Student: What surface does this nanobody cover on its target, the transcription elongation factor Spt4 from Candidatus Thermoplasmatota?

Target: MSPRKRKPLRACKRCHFLTTEERCPRCGGETTDSWEGYVAILKVEQSDVAKALGIEEEGEYALQIL

Starting nanobody: QVQLQESGGGLVAAGGSLRLSCAASGNVRYILLTGWYRQAPGKERELVASISIINKIKYADSVKGRFTISRDNAKNTVYLAMASLKPEDTAVYYCAAGVLEDSGGYYKYSDLFKYWGQGTQVTVSS

Modelled complex:
Amino acid sequence: MSPRKRKPLRACKRCHFLTTEERCPRCGGETTDSWEGYVAILKVEQSDVAKALGIEEEGEYALQIL
Amino acid sequence: QVQLQESGGGLVAAGGSLRLSCAASGNVRYILLTGWYRQAPGKERELVASISIINKIKYADSVKGRFTISRDNAKNTVYLAMASLKPEDTAVYYCAAGVLEDSGGYYKYSDLFKYWGQGTQVTVSS
């Protein structure tokens, strides 16, 4: 059995959180498959990238909504 | 290798308005954070406002409600609209940016604000 299709990651238009869902599980915002730039924040309090972005929760995020 | 160029400073009467511009050039693909700092003579440099690539905005308490930061991605330019200016706003204003840089096959972020402009003077007369 080959792997079934993977659901593509979608970006929340409001908070940029990446998810497979059509509605963001974090903020309820609409998601889109039109996004660019992937970043993973593993330990938010130790991440200069998270500080630069203004992100306070760990997770995967898109940098830009297209 | 990012260059930042400020413009829009000058002399303005108290209660007046100015708009500062910070144009970025060079390798600007992922500027993650742009900020405006100011420094008055004899004082420490302070953050006035910042905007991230995901549109998170911060303001110093002393400028909330009077200053607005915004970004035009097509022009790689960040603006600081300053209204209701006070003599206490007199300072050199600096644009600063943090950039996600290509380091030989991966991207790297080394400092919150690595690149700085040369500054633009804002003078507010009483």

Tutor: It covers a short helix and the neighboring loops and strands, a largely hydrophobic patch with acidic residues at its edges. Every structure and outcome here is a computed prediction, untested by experiment. Numbering runs sequentially along each chain, with no antibody scheme. Mutations are always in the binder, and each round builds on the incumbent, the best design so far.

Student: Round one is L33I+Y106S. Binder L33, in CDR1, touches A52 of the target helix, while Y106, in CDR3, has no stable contact. What happens?

Tutor: It ranks higher and becomes the incumbent. I33 still meets target A52 and S106 stays clear, so the contacts leave the gain unexplained.

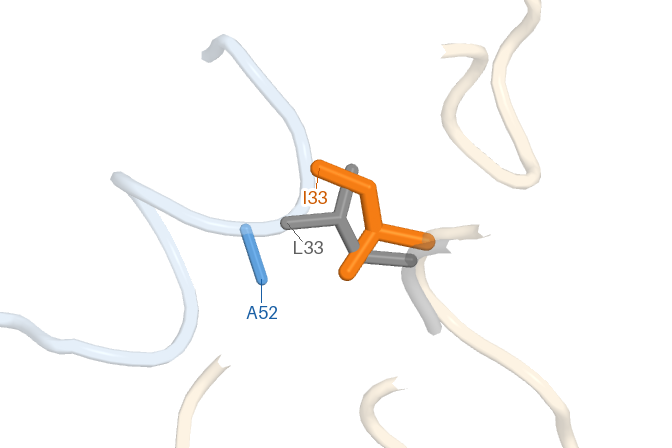
L33I beside target A52, with the old side chain gray, the new one orange and the target blue. Each close-up shows one of several predicted models, with close polar atoms joined by dashes; the description keeps to bonds found in a majority of the models.

Student: Next comes L32Y+S52G. Binder L32 rests against target A52, L53 and L63. S52, in CDR2, touches target L53 and hydrogen-bonds to its backbone.

Tutor: The predicted effect is strongly negative, and no reliable pose emerges. Tyrosine may crowd the hydrophobic patch, and glycine lacks serine's hydrogen-bonding hydroxyl. Either could be responsible.

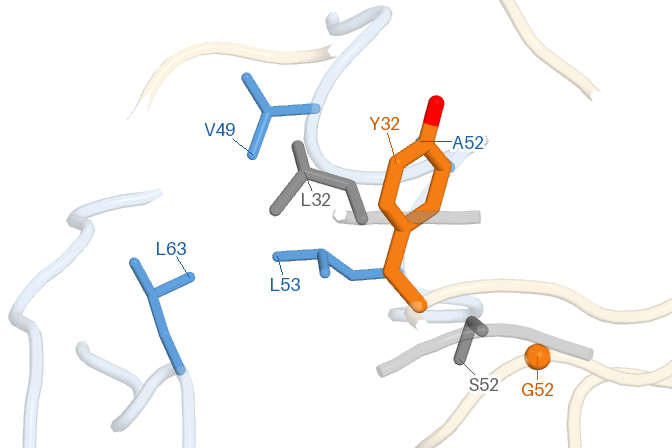
L32Y+S52G with target V49, A52, L53 and L63.

Student: And R29A+Y30T+K56I+Y109P? R29 forms a salt bridge with target E36. Y30 hydrogen-bonds to the target's G37 backbone and touches G37, L63 and Q64. K56 meets target G54, and Y109 covers target D48, V49 and A52.

Tutor: It is far inferior by the score, with its placement uncertain. Losing a charge pair and two aromatic rings together may be too much, but no single mutation can be blamed.

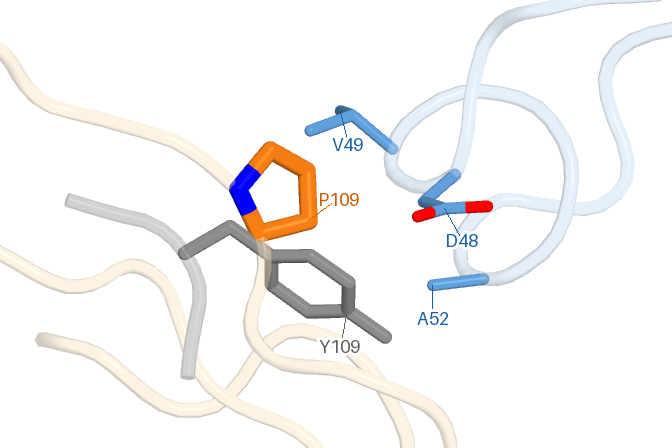
Y109P, laid onto the earlier design's pose, with target D48, V49 and A52.

Student: Y30L+I54S changes that Y30 again, along with binder I54, which sits against target H16, L53 and I55.

Tutor: It ranks much lower, and the pose is unresolved. Leucine has no side-chain hydrogen bond to offer, and serine is probably too small and polar for isoleucine's greasy surroundings.

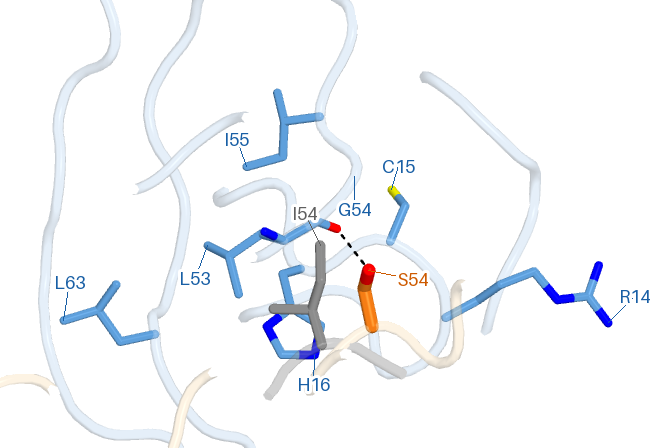
I54S near target H16, L53, I55 and L63.

Student: What about I53L+V99A+S103Y+S110P? Binder I53 touches target L63 and Q64, and the three CDR3 residues have no lasting contacts.

Tutor: This is predicted to bind more tightly and takes over as incumbent. Binder L53 keeps the same partners, A99 and P110 stay clear, and Y103 now lies on target D48, V49 and A52. Binder L32 trades target L63 for V49, while Y109 leaves target V49 and A52. A ring covering the helix plausibly helps, though it is only one of four mutations.

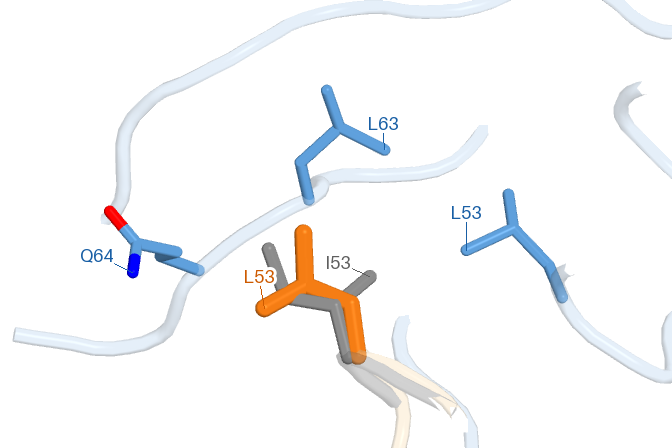
I53L with target L53, L63 and Q64.

Student: Then L32E+S52Y. Binder L32 now touches target V49, A52 and L53, and S52 still bonds to the target's L53 backbone.

Tutor: Predicted binding is far weaker, with no dependable pose. Glutamate would put a charge among hydrophobic groups, and tyrosine probably cannot fit where serine approaches the backbone.

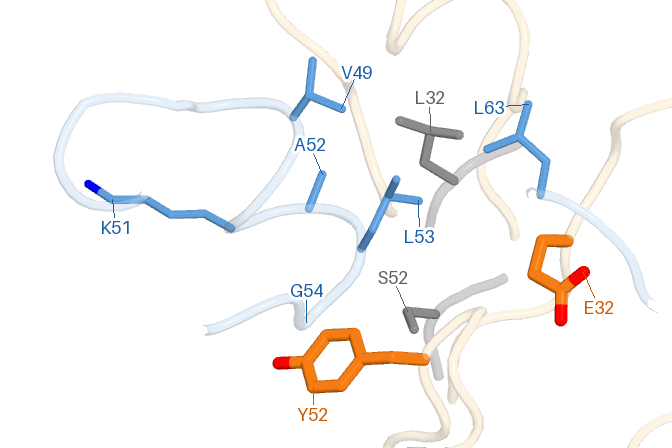
S52Y+L32E near target V49, A52, L53 and L63.

Student: How does S52M+K56N+L100V+Y103H fare? S52 and K56 meet target L53 and G54 respectively, L100 touches target V49, and Y103 covers the helix.

Tutor: It ranks far lower, and no clear binding mode appears. Methionine cannot replace serine's hydroxyl, and the smaller CDR3 residues may cover less helix, but these effects are inseparable.

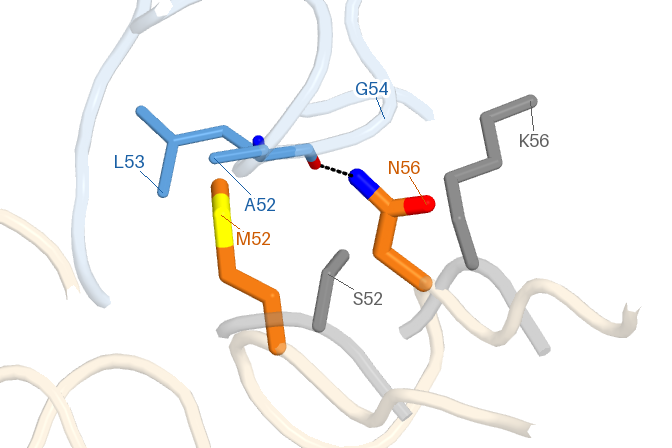
S52M+K56N with target A52, L53 and G54.

Student: S52T+Y103S alters the serine bonded to target L53 and the tyrosine on target D48, V49 and A52.

Tutor: The predicted effect is large and negative. T52 keeps the hydrogen bond, but S103 is off the target, binder L32 loses target V49, and I33 loses target A52. The helix seems less well held, whether through the missing ring, threonine's extra methyl, or both.

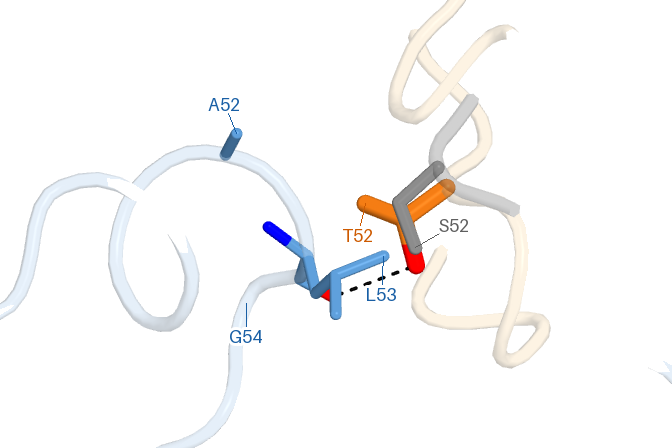
S52T with target A52, L53 and G54.

Student: Next is Y30F+L32V+K56Y+Y103N. In the incumbent, Y30 hydrogen-bonds to target E36 and touches target G37, L63 and Q64. L32 and Y103 meet the helix, and K56 meets target G54.

Tutor: By the score it is greatly inferior, and its pose is unreliable. Removing a hydroxyl, shortening the leucine and dropping a ring could each cost something, as could the bulk added at binder 56.

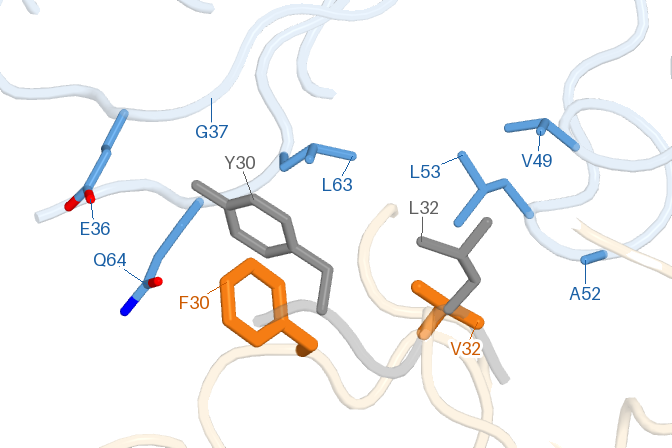
L32V+Y30F near target E36, G37, V49, L53 and L63.

Student: And Y103R+K108E? Y103 lies on the helix, while K108 only grazes target E45 and D48.

Tutor: It is predicted to weaken binding. Neither new residue holds a contact. Arginine apparently cannot stand in for the ring, and glutamate may be repelled by the acidic edge.

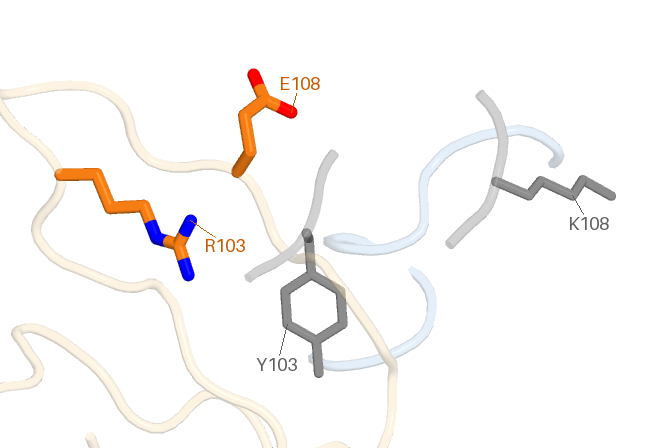
Y103R+K108E, with the old binder laid onto the new pose and no target residue close enough to draw.

Student: What of L32V+S52N+I54L+K108R? L32 touches target V49, A52 and L53, S52 bonds to target L53, I54 meets target H16, L53 and I55, and K108 skims the acidic edge.

Tutor: It ranks much lower. N52 bonds to the backbones of target A52 and L53, and K56 to that of target G54. Binder L54 keeps the same partners, and R108 brushes target D48. However, V32 reaches only target L53, and Y30 loses target Q64. Added hydrogen bonds seemingly fail to offset poorer packing.

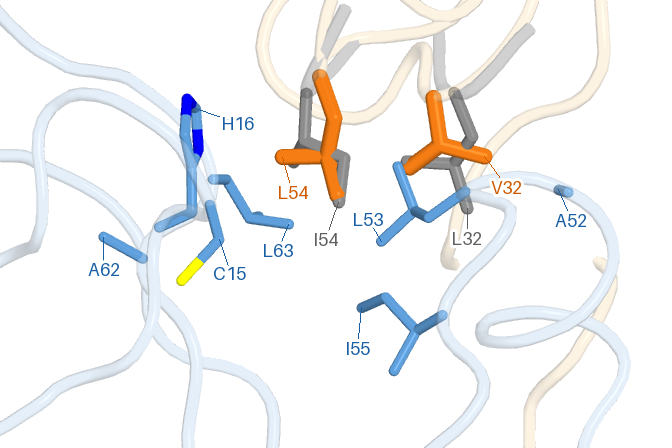
I54L+L32V near target H16, A52, L53 and I55.

Student: Now R29P+Y109L. R29 has no persistent contact in this incumbent, and Y109 touches target D48, with a backbone hydrogen bond to it.

Tutor: It ranks about level, so the incumbent stays. P29 makes no contact, L109 touches target D48 and V49, and Y103 loses target D48 and A52. Neither original side chain looks essential here.

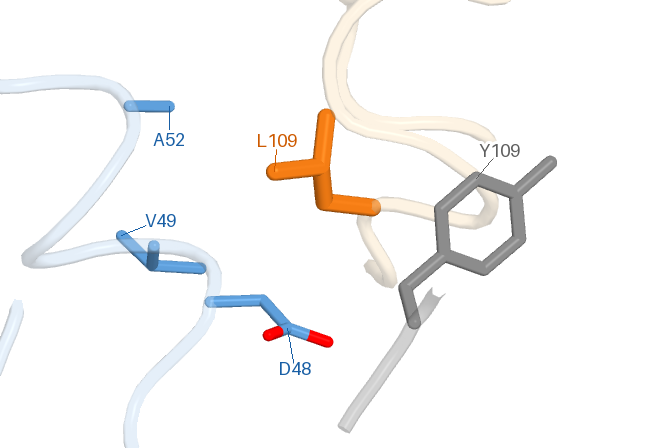
Y109L, with the old binder laid onto the new pose, beside target D48, V49 and A52.

Student: L32V+I54F changes the leucine on target V49, A52 and L53 and the isoleucine on target H16, L53 and I55.

Tutor: It is predicted to bind more weakly. F54 adds target Y61, A62 and L63, binder L53 reaches target L53, and R29 pairs with target E36. Yet V32 again loses target V49 and A52. Valine may be too short, or the ring may fit awkwardly despite touching more.

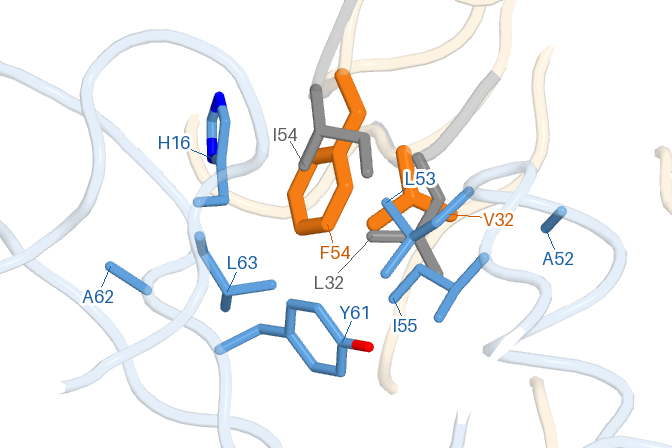
I54F+L32V near target H16, L53, I55, Y61 and L63.

Student: And I54A+K56M, changing that same isoleucine and the lysine against target G54?

Tutor: The predicted effect is heavily negative. M56 still touches target G54, and R29 bridges to target E36, but A54 retains only target H16. Lost packing against target L53 and I55 is the likely cost, though lysine's charge may matter too.

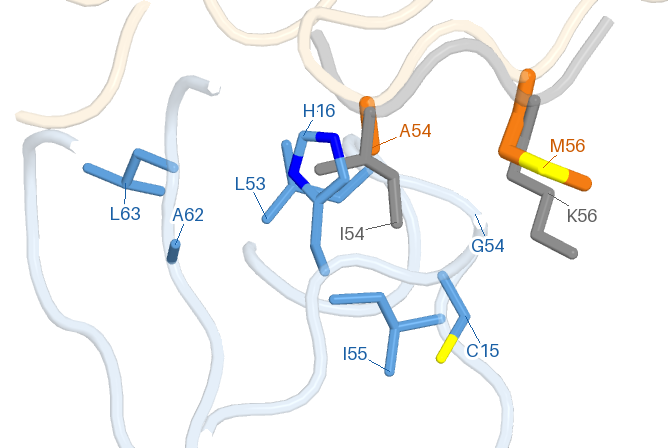
I54A+K56M near target H16, L53, G54 and I55.

Student: S52F+K56Y puts rings in place of the serine on target L53 and the lysine on target G54.

Tutor: It is far inferior by the score, with no trustworthy pose. There is probably too little room so near the target's backbone, and serine's hydrogen bond is gone.

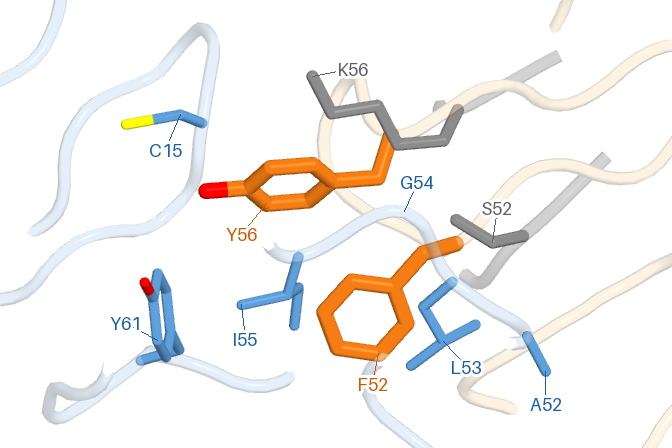
K56Y+S52F near target A52, L53, G54 and I55.

Student: What about I33A+L53I? Binder I33 touches target A52, and binder L53 touches target L63 and Q64.

Tutor: It is predicted to strengthen binding and becomes the incumbent. Both positions keep their partners, while binder L32 regains target L63 and L112 gains target D48. A smaller residue at binder 33 may let its neighbors settle closer, although the return to isoleucine could also contribute.

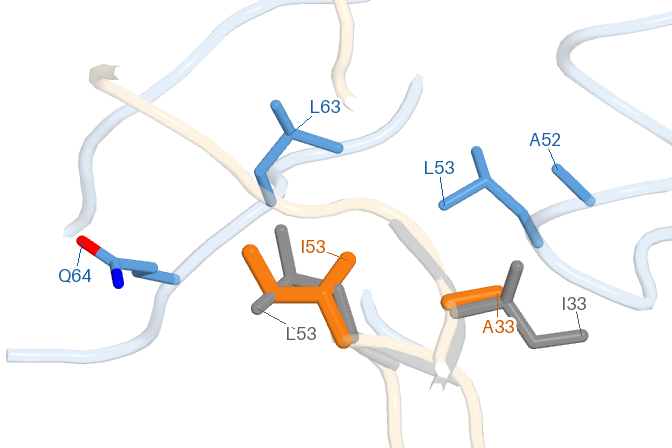
L53I+I33A with target A52, L53, L63 and Q64.

Student: Which design is best overall?

Tutor: This latest one, which ranks far higher than the start and has a confidently predicted interface. It carries L33A+V99A+S103Y+Y106S+S110P.

Final nanobody: QVQLQESGGGLVAAGGSLRLSCAASGNVRYILATGWYRQAPGKERELVASISIINKIKYADSVKGRFTISRDNAKNTVYLAMASLKPEDTAVYYCAAGALEDYGGSYKYPDLFKYWGQGTQVTVSS

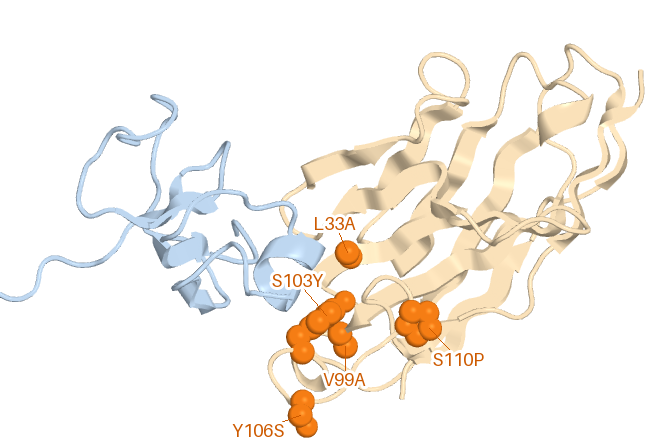
The final complex, with the target pale blue, the binder pale orange and side chains that differ from the start as orange spheres.

Student: So what does this target want from a binder?

Tutor: The predictions favor close hydrophobic packing around target L53 and L63, supplied by leucine at binder 32 and isoleucines at 53 and 54. They favor a small serine at binder 52, bonded to the target's L53 backbone, with K56 beside target G54. Binder Y30 offers a ring and a hydrogen bond near target G37, while Y103 covers the helix at target D48, V49 and A52, with L112 alongside. Alanine suffices at binder 33, and 29 and 109 appear more tolerant.

Since mutations always came in groups, each preference is an inference. Still, the predictions argue against replacing binder S52 or K56, shortening or charging L32, shrinking I54, or giving up Y30 or Y103, and extra contacts elsewhere do not reliably make up for such changes.